The target is a RelE/StbE family toxin from Parabacteroides, the toxic half of a toxin-antitoxin addiction module. The site combines a helix with neighboring loop and strand residues, offering a hydrophobic patch flanked by polar side chains and lysines.

Target sequence: MKIIWDPLVKQQIEQIFRFNQTTFGTSKAKHIVESIYQHINLLKKFPLMGTIEQNTTDWAPPYRYLVEKHCKIYYTVDKDVIYVALIWDTRQDPQKLWTILK

Starting nanobody: EVQLVESGGGLVKPGGSLRLSCAASGFTFSDGDMAWFRQAPGKEREFVSAITPGGITFYADSVKGRFTISRDNAKNSLYLQMNSLRAEDTAVYYCAASEEGEDGYLRLYWGQGTLVTVSS

Folding the sequences together gives this model.
Amino acid sequence: MKIIWDPLVKQQIEQIFRFNQTTFGTSKAKHIVESIYQHINLLKKFPLMGTIEQNTTDWAPPYRYLVEKHCKIYYTVDKDVIYVALIWDTRQDPQKLWTILK
Amino acid sequence: EVQLVESGGGLVKPGGSLRLSCAASGFTFSDGDMAWFRQAPGKEREFVSAITPGGITFYADSVKGRFTISRDNAKNSLYLQMNSLRAEDTAVYYCAASEEGEDGYLRLYWGQGTLVTVSS
Repeated sequence: MKIIWDPLVKQQIEQIFRFNQTTFGTSKAKHIVESIYQHINLLKKFPLMGTIEQNTTDWAPPYRYLVEKHCKIYYTVDKDVIYVALIWDTRQDPQKLWTILK
Repeated sequence: EVQLVESGGGLVKPGGSLRLSCAASGFTFSDGDMAWFRQAPGKEREFVSAITPGGITFYADSVKGRFTISRDNAKNSLYLQMNSLRAEDTAVYYCAASEEGEDGYLRLYWGQGTLVTVSS
């Protein structure tokens, strides 16, 4: 299994780090980011572990997501490729989510 | 040949506890990522928990804080301690192992499952 990262996701991880670094300090920010990476890397072993996003069930392929605290990590699986598309903070307006997922 | 055999399921009242076991053979257990999945009647199989060879654990949001995954590499066994059980935890629980073949393709192995019923 290969993981392909949308460039937006790498930027979002950096933003998550900086926000948590300011709020809780560097050590906790590193731990939070490490947890995100470890969770995403487990998809190589269990690609179907994420919850199917119900609004995309008829898409080809559908989106799935992992939950990390207040965030959903959206990804798709097609054959041996895992595409990590977006980290979504669930405290945002959900209408924006659907304009980003295509 | 990979074999995974679950045990420990049964009938339990809400708020109760059960401990599931999975005996594994046919691969190097200490190198494997292991997981529990469950399937309720009429629903698709869903992720419950996973544990890496290094002992890093992951949980579905619905079971976090109530379930604990563990492994014993000396006994080639995977465990799931289930506490504070609820009716929605009723399902067949499956042990899963993941192996990457020489061709780079993922191979998933499943046990036969053990039934957990949470009912008054």

All structures and binding effects here are computed rather than measured, so they may be mistaken. Numbering runs sequentially along each chain, without an antibody scheme.

At the start, the binder's D33, A35, F37, S98 and L108 gather around target F46, while its F58 lies against the helix. Each variant is built on and compared with the reference, the best design so far.

What do D33->A in CDR1, F58->Y in CDR2 and L106->Y in CDR3 do together? Predicted affinity is much higher, and this becomes the reference. A33 gives up a salt bridge to target K45 but stays against K45 and F46. Y58 keeps target H39 and L42 while leaving Q38, and Y106 trades target M1 and P47 for K44. Binder F37 also loses target M49. These contacts don't readily explain so large a gain.

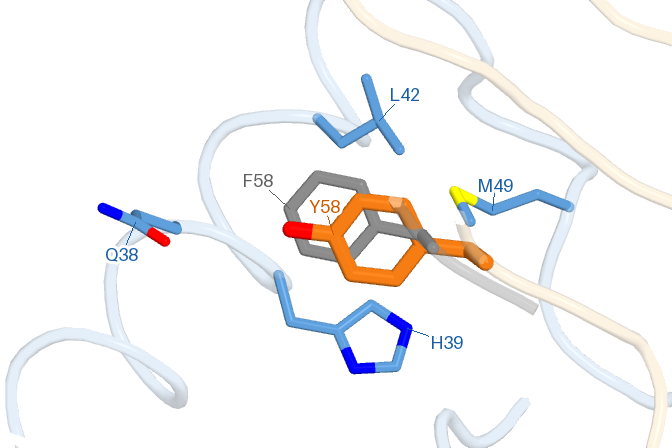
F58->Y near target Q38, H39, L42 and M49, with the old side chain gray, the new one orange and target residues blue. Each close-up shows one of several predicted models, with close polar atoms joined by dashes; only those that persist from model to model count as bonds in the text.

How about Y58->W with Y106->E? The variant ranks worse. The larger tryptophan adds contact with target Q38, E106 leaves target K44 but forms a salt bridge with K45, and binder F37 regains target M49. Those additions look attractive, so the contacts alone don't explain the decline.

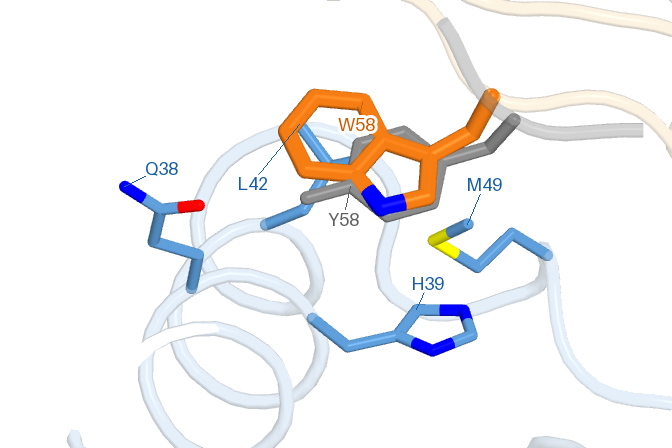
Y58->W beside target Q38, H39, L42 and M49.

What if Y106->E comes with I56->K in CDR2? This pair is predicted to strengthen binding, and both swaps enter the reference. Where isoleucine only grazes target Q38, lysine hydrogen bonds to target S35 and Q38. E106 again pairs its negative charge with target K45. Since the previous variant also carries E106, the difference between them lies at binder positions 56 and 58.

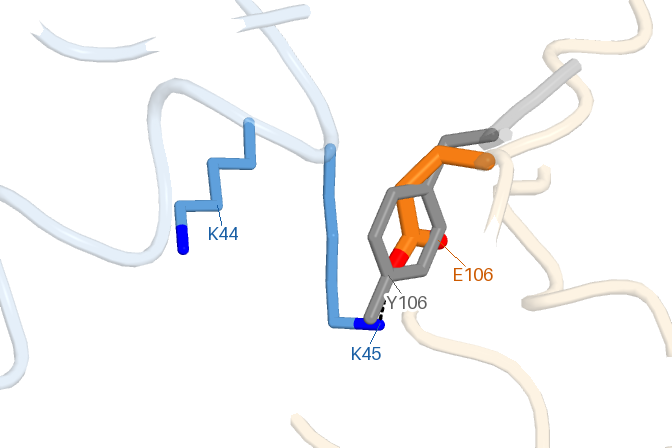
Y106->E beside target K44 and K45.

What happens with leucines in CDR2 and CDR3, through T52->L and E106->L? Predicted affinity is much lower. L52 turns a glancing contact with target L42 into a fuller one, while L106 rests against target M1, K45 and P47 without the salt bridge. Lost charge pairing or crowding near L42 could be responsible.

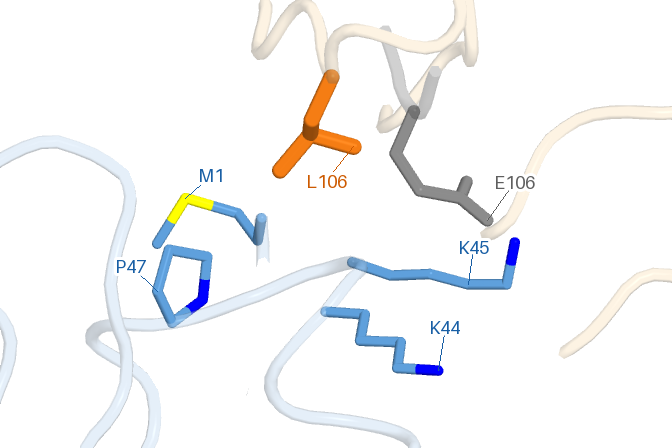
E106->L among target M1, K44, K45 and P47.

How does the design respond to the reversions K56->I and Y58->F? It ranks worse. Both restored side chains touch target Q38, but the hydrogen bonds from position 56 to target S35 and Q38 disappear. This polar stretch of helix may prefer a hydrogen bond donor, though removing the tyrosine hydroxyl could also matter.

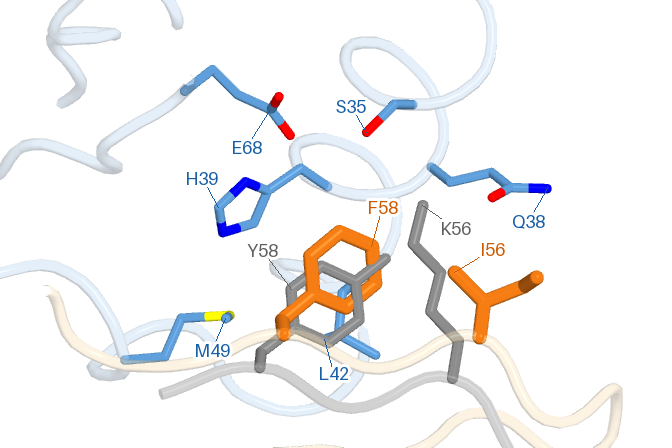
Y58->F and K56->I near target S35, Q38, H39 and L42.

And K56->R together with E106->L? The predicted effect is strongly negative. Arginine preserves the hydrogen bonds to target S35 and Q38 and leans against Q38 as well. Leucine still touches target K45 but cannot pair with its charge. The missing salt bridge is the more visible suspect, although the swaps aren't separated.

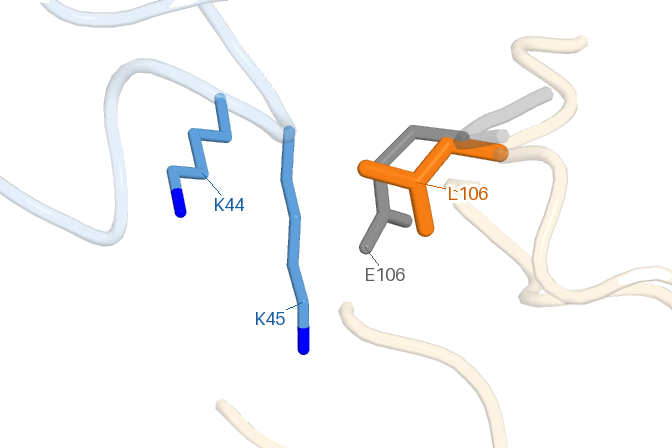
E106->L next to target K44 and K45.

What comes of shortening CDR3 side chains with A96->G and E106->D? Predicted affinity is about the same, so the reference stays. Position 96 only brushes target F46 either way, and aspartate keeps the salt bridge to target K45. This suggests that charge matters more than exact length at 106.

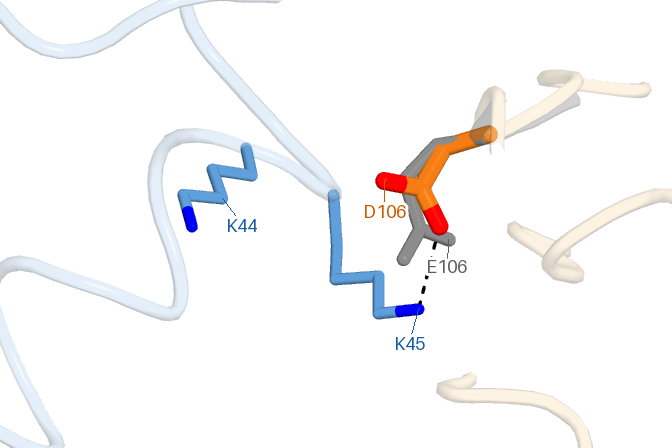
E106->D alongside target K44 and K45.

Where does Y58->F with A96->L land? It ranks far worse. F58 adds contact with target Q38 and L96 settles against target F46, but binder F37 loses F46 and binder K56 loses its hydrogen bond to Q38. The leucine may be intruding on an already snug arrangement around F46.

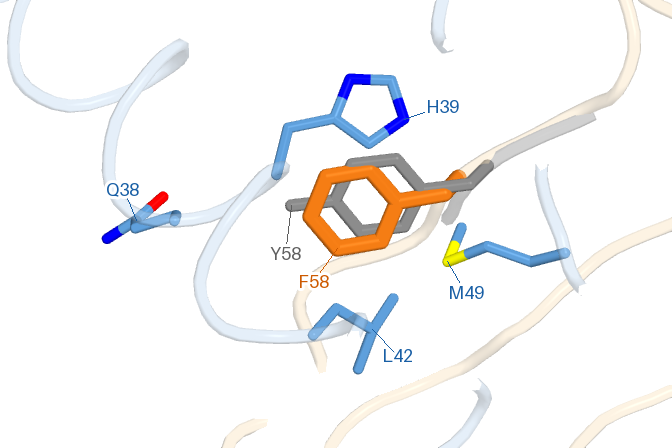
Y58->F near target Q38, H39, L42 and M49.

What about Y58->H plus S98->G in CDR3? The pair is predicted to weaken binding greatly. In the reference, Y58 lies against target H39 and L42, while S98 touches target K45 and F46 and hydrogen bonds to the K45 backbone. Glycine removes that side chain and can loosen a loop, but the variant cannot be placed reliably on the target, so its contacts are unknown.

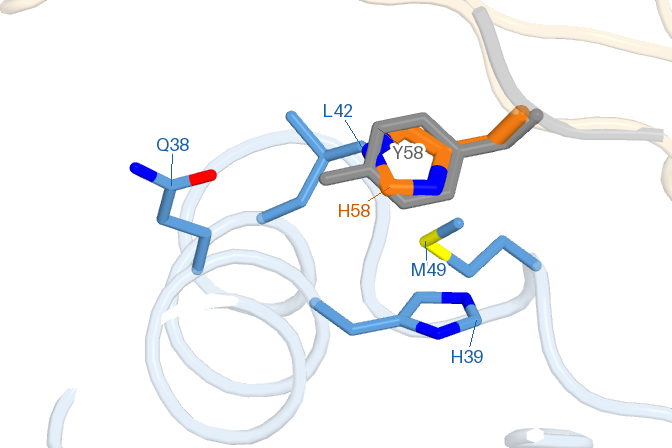
Y58->H with target Q38, H39, L42 and M49.

How do Y58->R and the CDR3 swap L108->Y fare? Predicted affinity is far lower. R58 hydrogen bonds to target H39 and the S35 backbone, and forms a salt bridge with target E68. Y108 reaches target P47 and hydrogen bonds to the K44 backbone, but gives up leucine's contact with F46. New polar bonds must repay the cost of shedding water, and may not make up for lost hydrophobic packing.

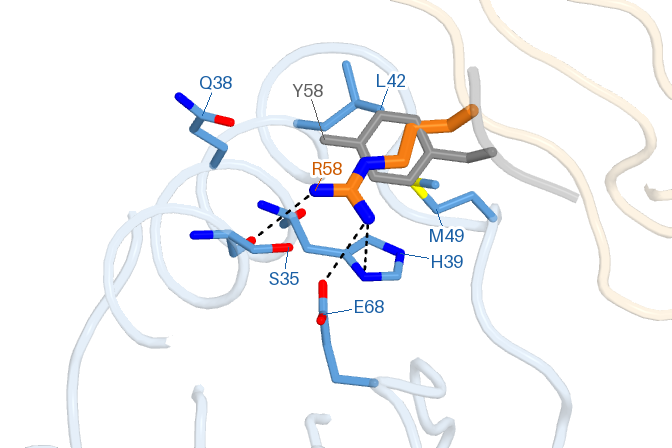
Y58->R among target S35, H39, L42 and E68.

Do G32->A in CDR1 and Y105->E in CDR3 make a difference? The predicted effect is positive, and both are carried forward. Position 32 has no lasting contact with the target before or after, and E105 gains only a faint touch of target M1. The contacts don't explain the gain, though loop shape or overall charge might. In this new reference, K56 hydrogen bonds only to target Q38, and E106 also touches target K44.

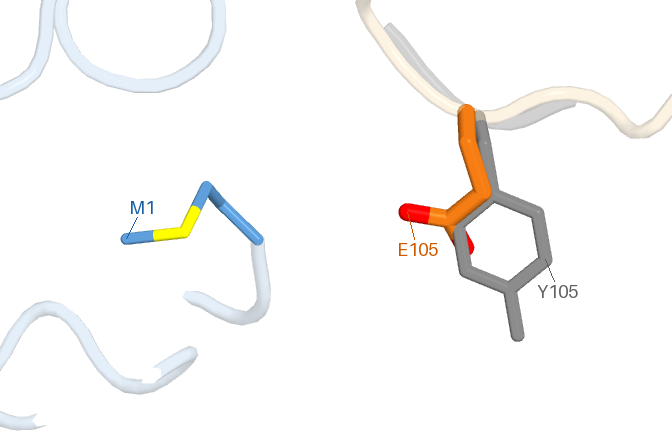
Y105->E near target M1.

What follows from K56->R, E106->L and the CDR3 swap R107->V? The variant ranks worse. R56 hydrogen bonds to target S35 and Q38, while L106 exchanges the K45 salt bridge and K44 contact for packing against target M1 and P47. Neither residue at 107 steadily engages the target. Again, the lost charge pair is a plausible cost.

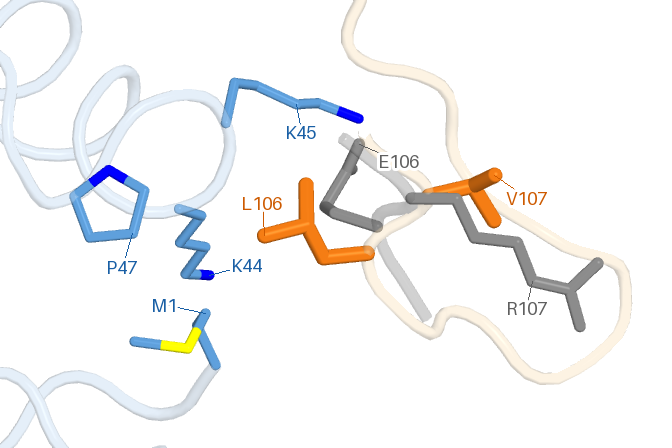
E106->L and R107->V with target M1, K44, K45 and P47.

Suppose A33->D, K56->I and Y58->F restore the starting residues there? Predicted affinity is much lower. I56 and F58 touch target Q38, but the hydrogen bond to it is gone. D33 adds target L42 without recovering its original salt bridge, while binder S98 loses its backbone hydrogen bond and binder E106 leaves target K44. An unpaired charge beside the hydrophobic patch may be costly.

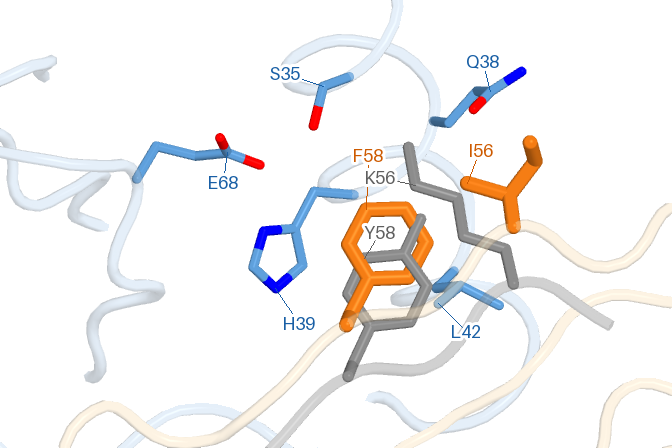
Y58->F and K56->I beside target S35, Q38, H39 and L42.

What is the effect of A35->K in CDR1 with A97->L in CDR3? The design ranks far worse. In the reference, A35 sits against target F46 and A97 just skims it. The variant has no dependable modelled position, but a reasonable guess is that these larger side chains, one of them charged, don't fit around F46.

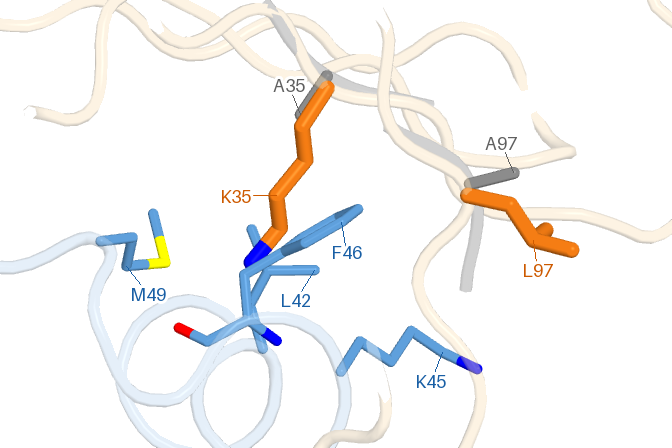
A35->K and A97->L, laid onto the reference pose, near target L42, K45, F46 and M49.

How does A50->V in CDR2 combine with Y58->F and S98->T? The predicted effect is strongly negative. V50 presses closer to target L42 and F46, F58 reaches target Q38, and binder T52 gains L42. However, T98 lacks serine's hydrogen bond to the target backbone, K56 loses its bond to Q38, and E106 leaves target K44. The added bulk may shift these polar groups out of alignment.

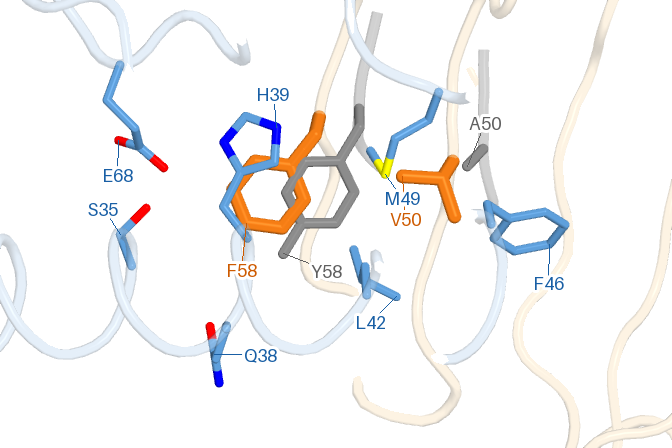
Y58->F and A50->V near target Q38, H39, L42 and F46.

What do the aromatic swaps A35->W and L108->Y bring? They are predicted to weaken binding sharply. Both original residues contact target F46, and the variant's placement is too uncertain to describe new contacts. Tryptophan is far larger than alanine, so crowding is a plausible cause.

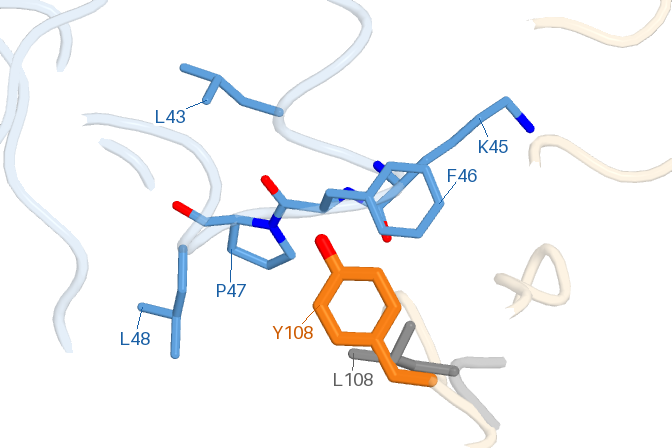
L108->Y, laid onto the reference pose, near target K45, F46, P47 and L48.

How does the trio K56->I, Y58->F and E106->L compare? Predicted affinity is lower. I56 merely grazes target Q38, F58 adds contact with it, and L106 lies against target M1, K45 and P47. These nonpolar contacts apparently don't replace the hydrogen bond to Q38 and the salt bridge to K45.

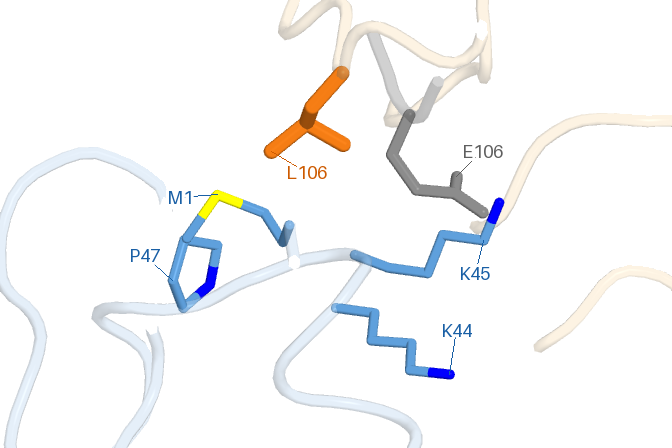
E106->L beside target M1, K44, K45 and P47.

What about K56->Q, Y58->L and E106->W? This variant ranks far worse. Q56 makes no consistent target contact, and L58 keeps target L42 but trades H39 for Q38. W106 spreads across target M1, K45, P47 and L48 without a salt bridge. The broader coverage seems a poor exchange for the interactions lost.

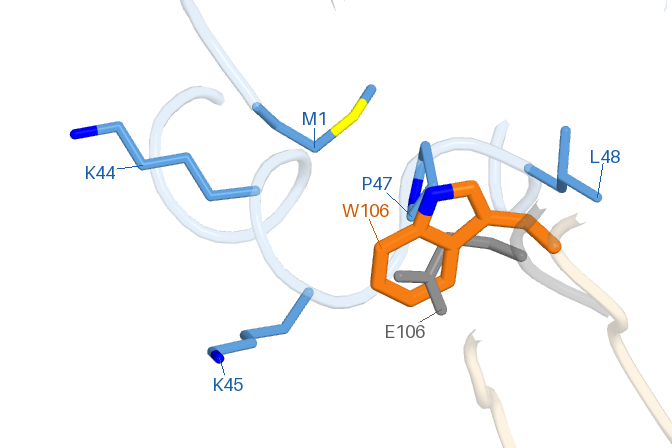
E106->W near target M1, K44, K45, P47 and L48, with the old binder laid onto the new pose.

The best design overall carries G32->A, D33->A, I56->K, F58->Y, Y105->E and L106->E. It ranks far better than the start, and its interface is predicted with confidence.

Final sequence: EVQLVESGGGLVKPGGSLRLSCAASGFTFSDAAMAWFRQAPGKEREFVSAITPGGKTYYADSVKGRFTISRDNAKNSLYLQMNSLRAEDTAVYYCAASEEGEDGEERLYWGQGTLVTVSS

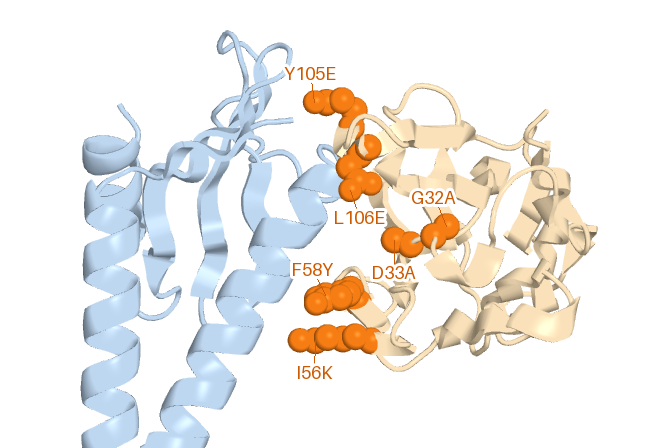
The whole final complex, with the target pale blue, the binder pale orange and side chains that differ from the start as orange spheres.

For this target, the predictions favor a close, mostly nonpolar fit around F46, supplied by binder A33, A35, F37 and L108, with binder F47 against target M49. Around that core they favor serine at 98 to hydrogen bond with the target's K45 backbone, tyrosine at 58 against target H39 and L42, lysine at 56 to donate a hydrogen bond to target Q38, and an acidic residue at 106 to pair with target K45. Binder A32 and E105 are favored as a pair despite little direct contact.

Because the swaps come in groups, each single-position preference is an inference. With that caution, the predictions argue against enlarging the small binder residues at 35, 50, 52, 96 and 97, disturbing S98 or L108, and trading the polar interactions at 56 and 106 for hydrophobic contact.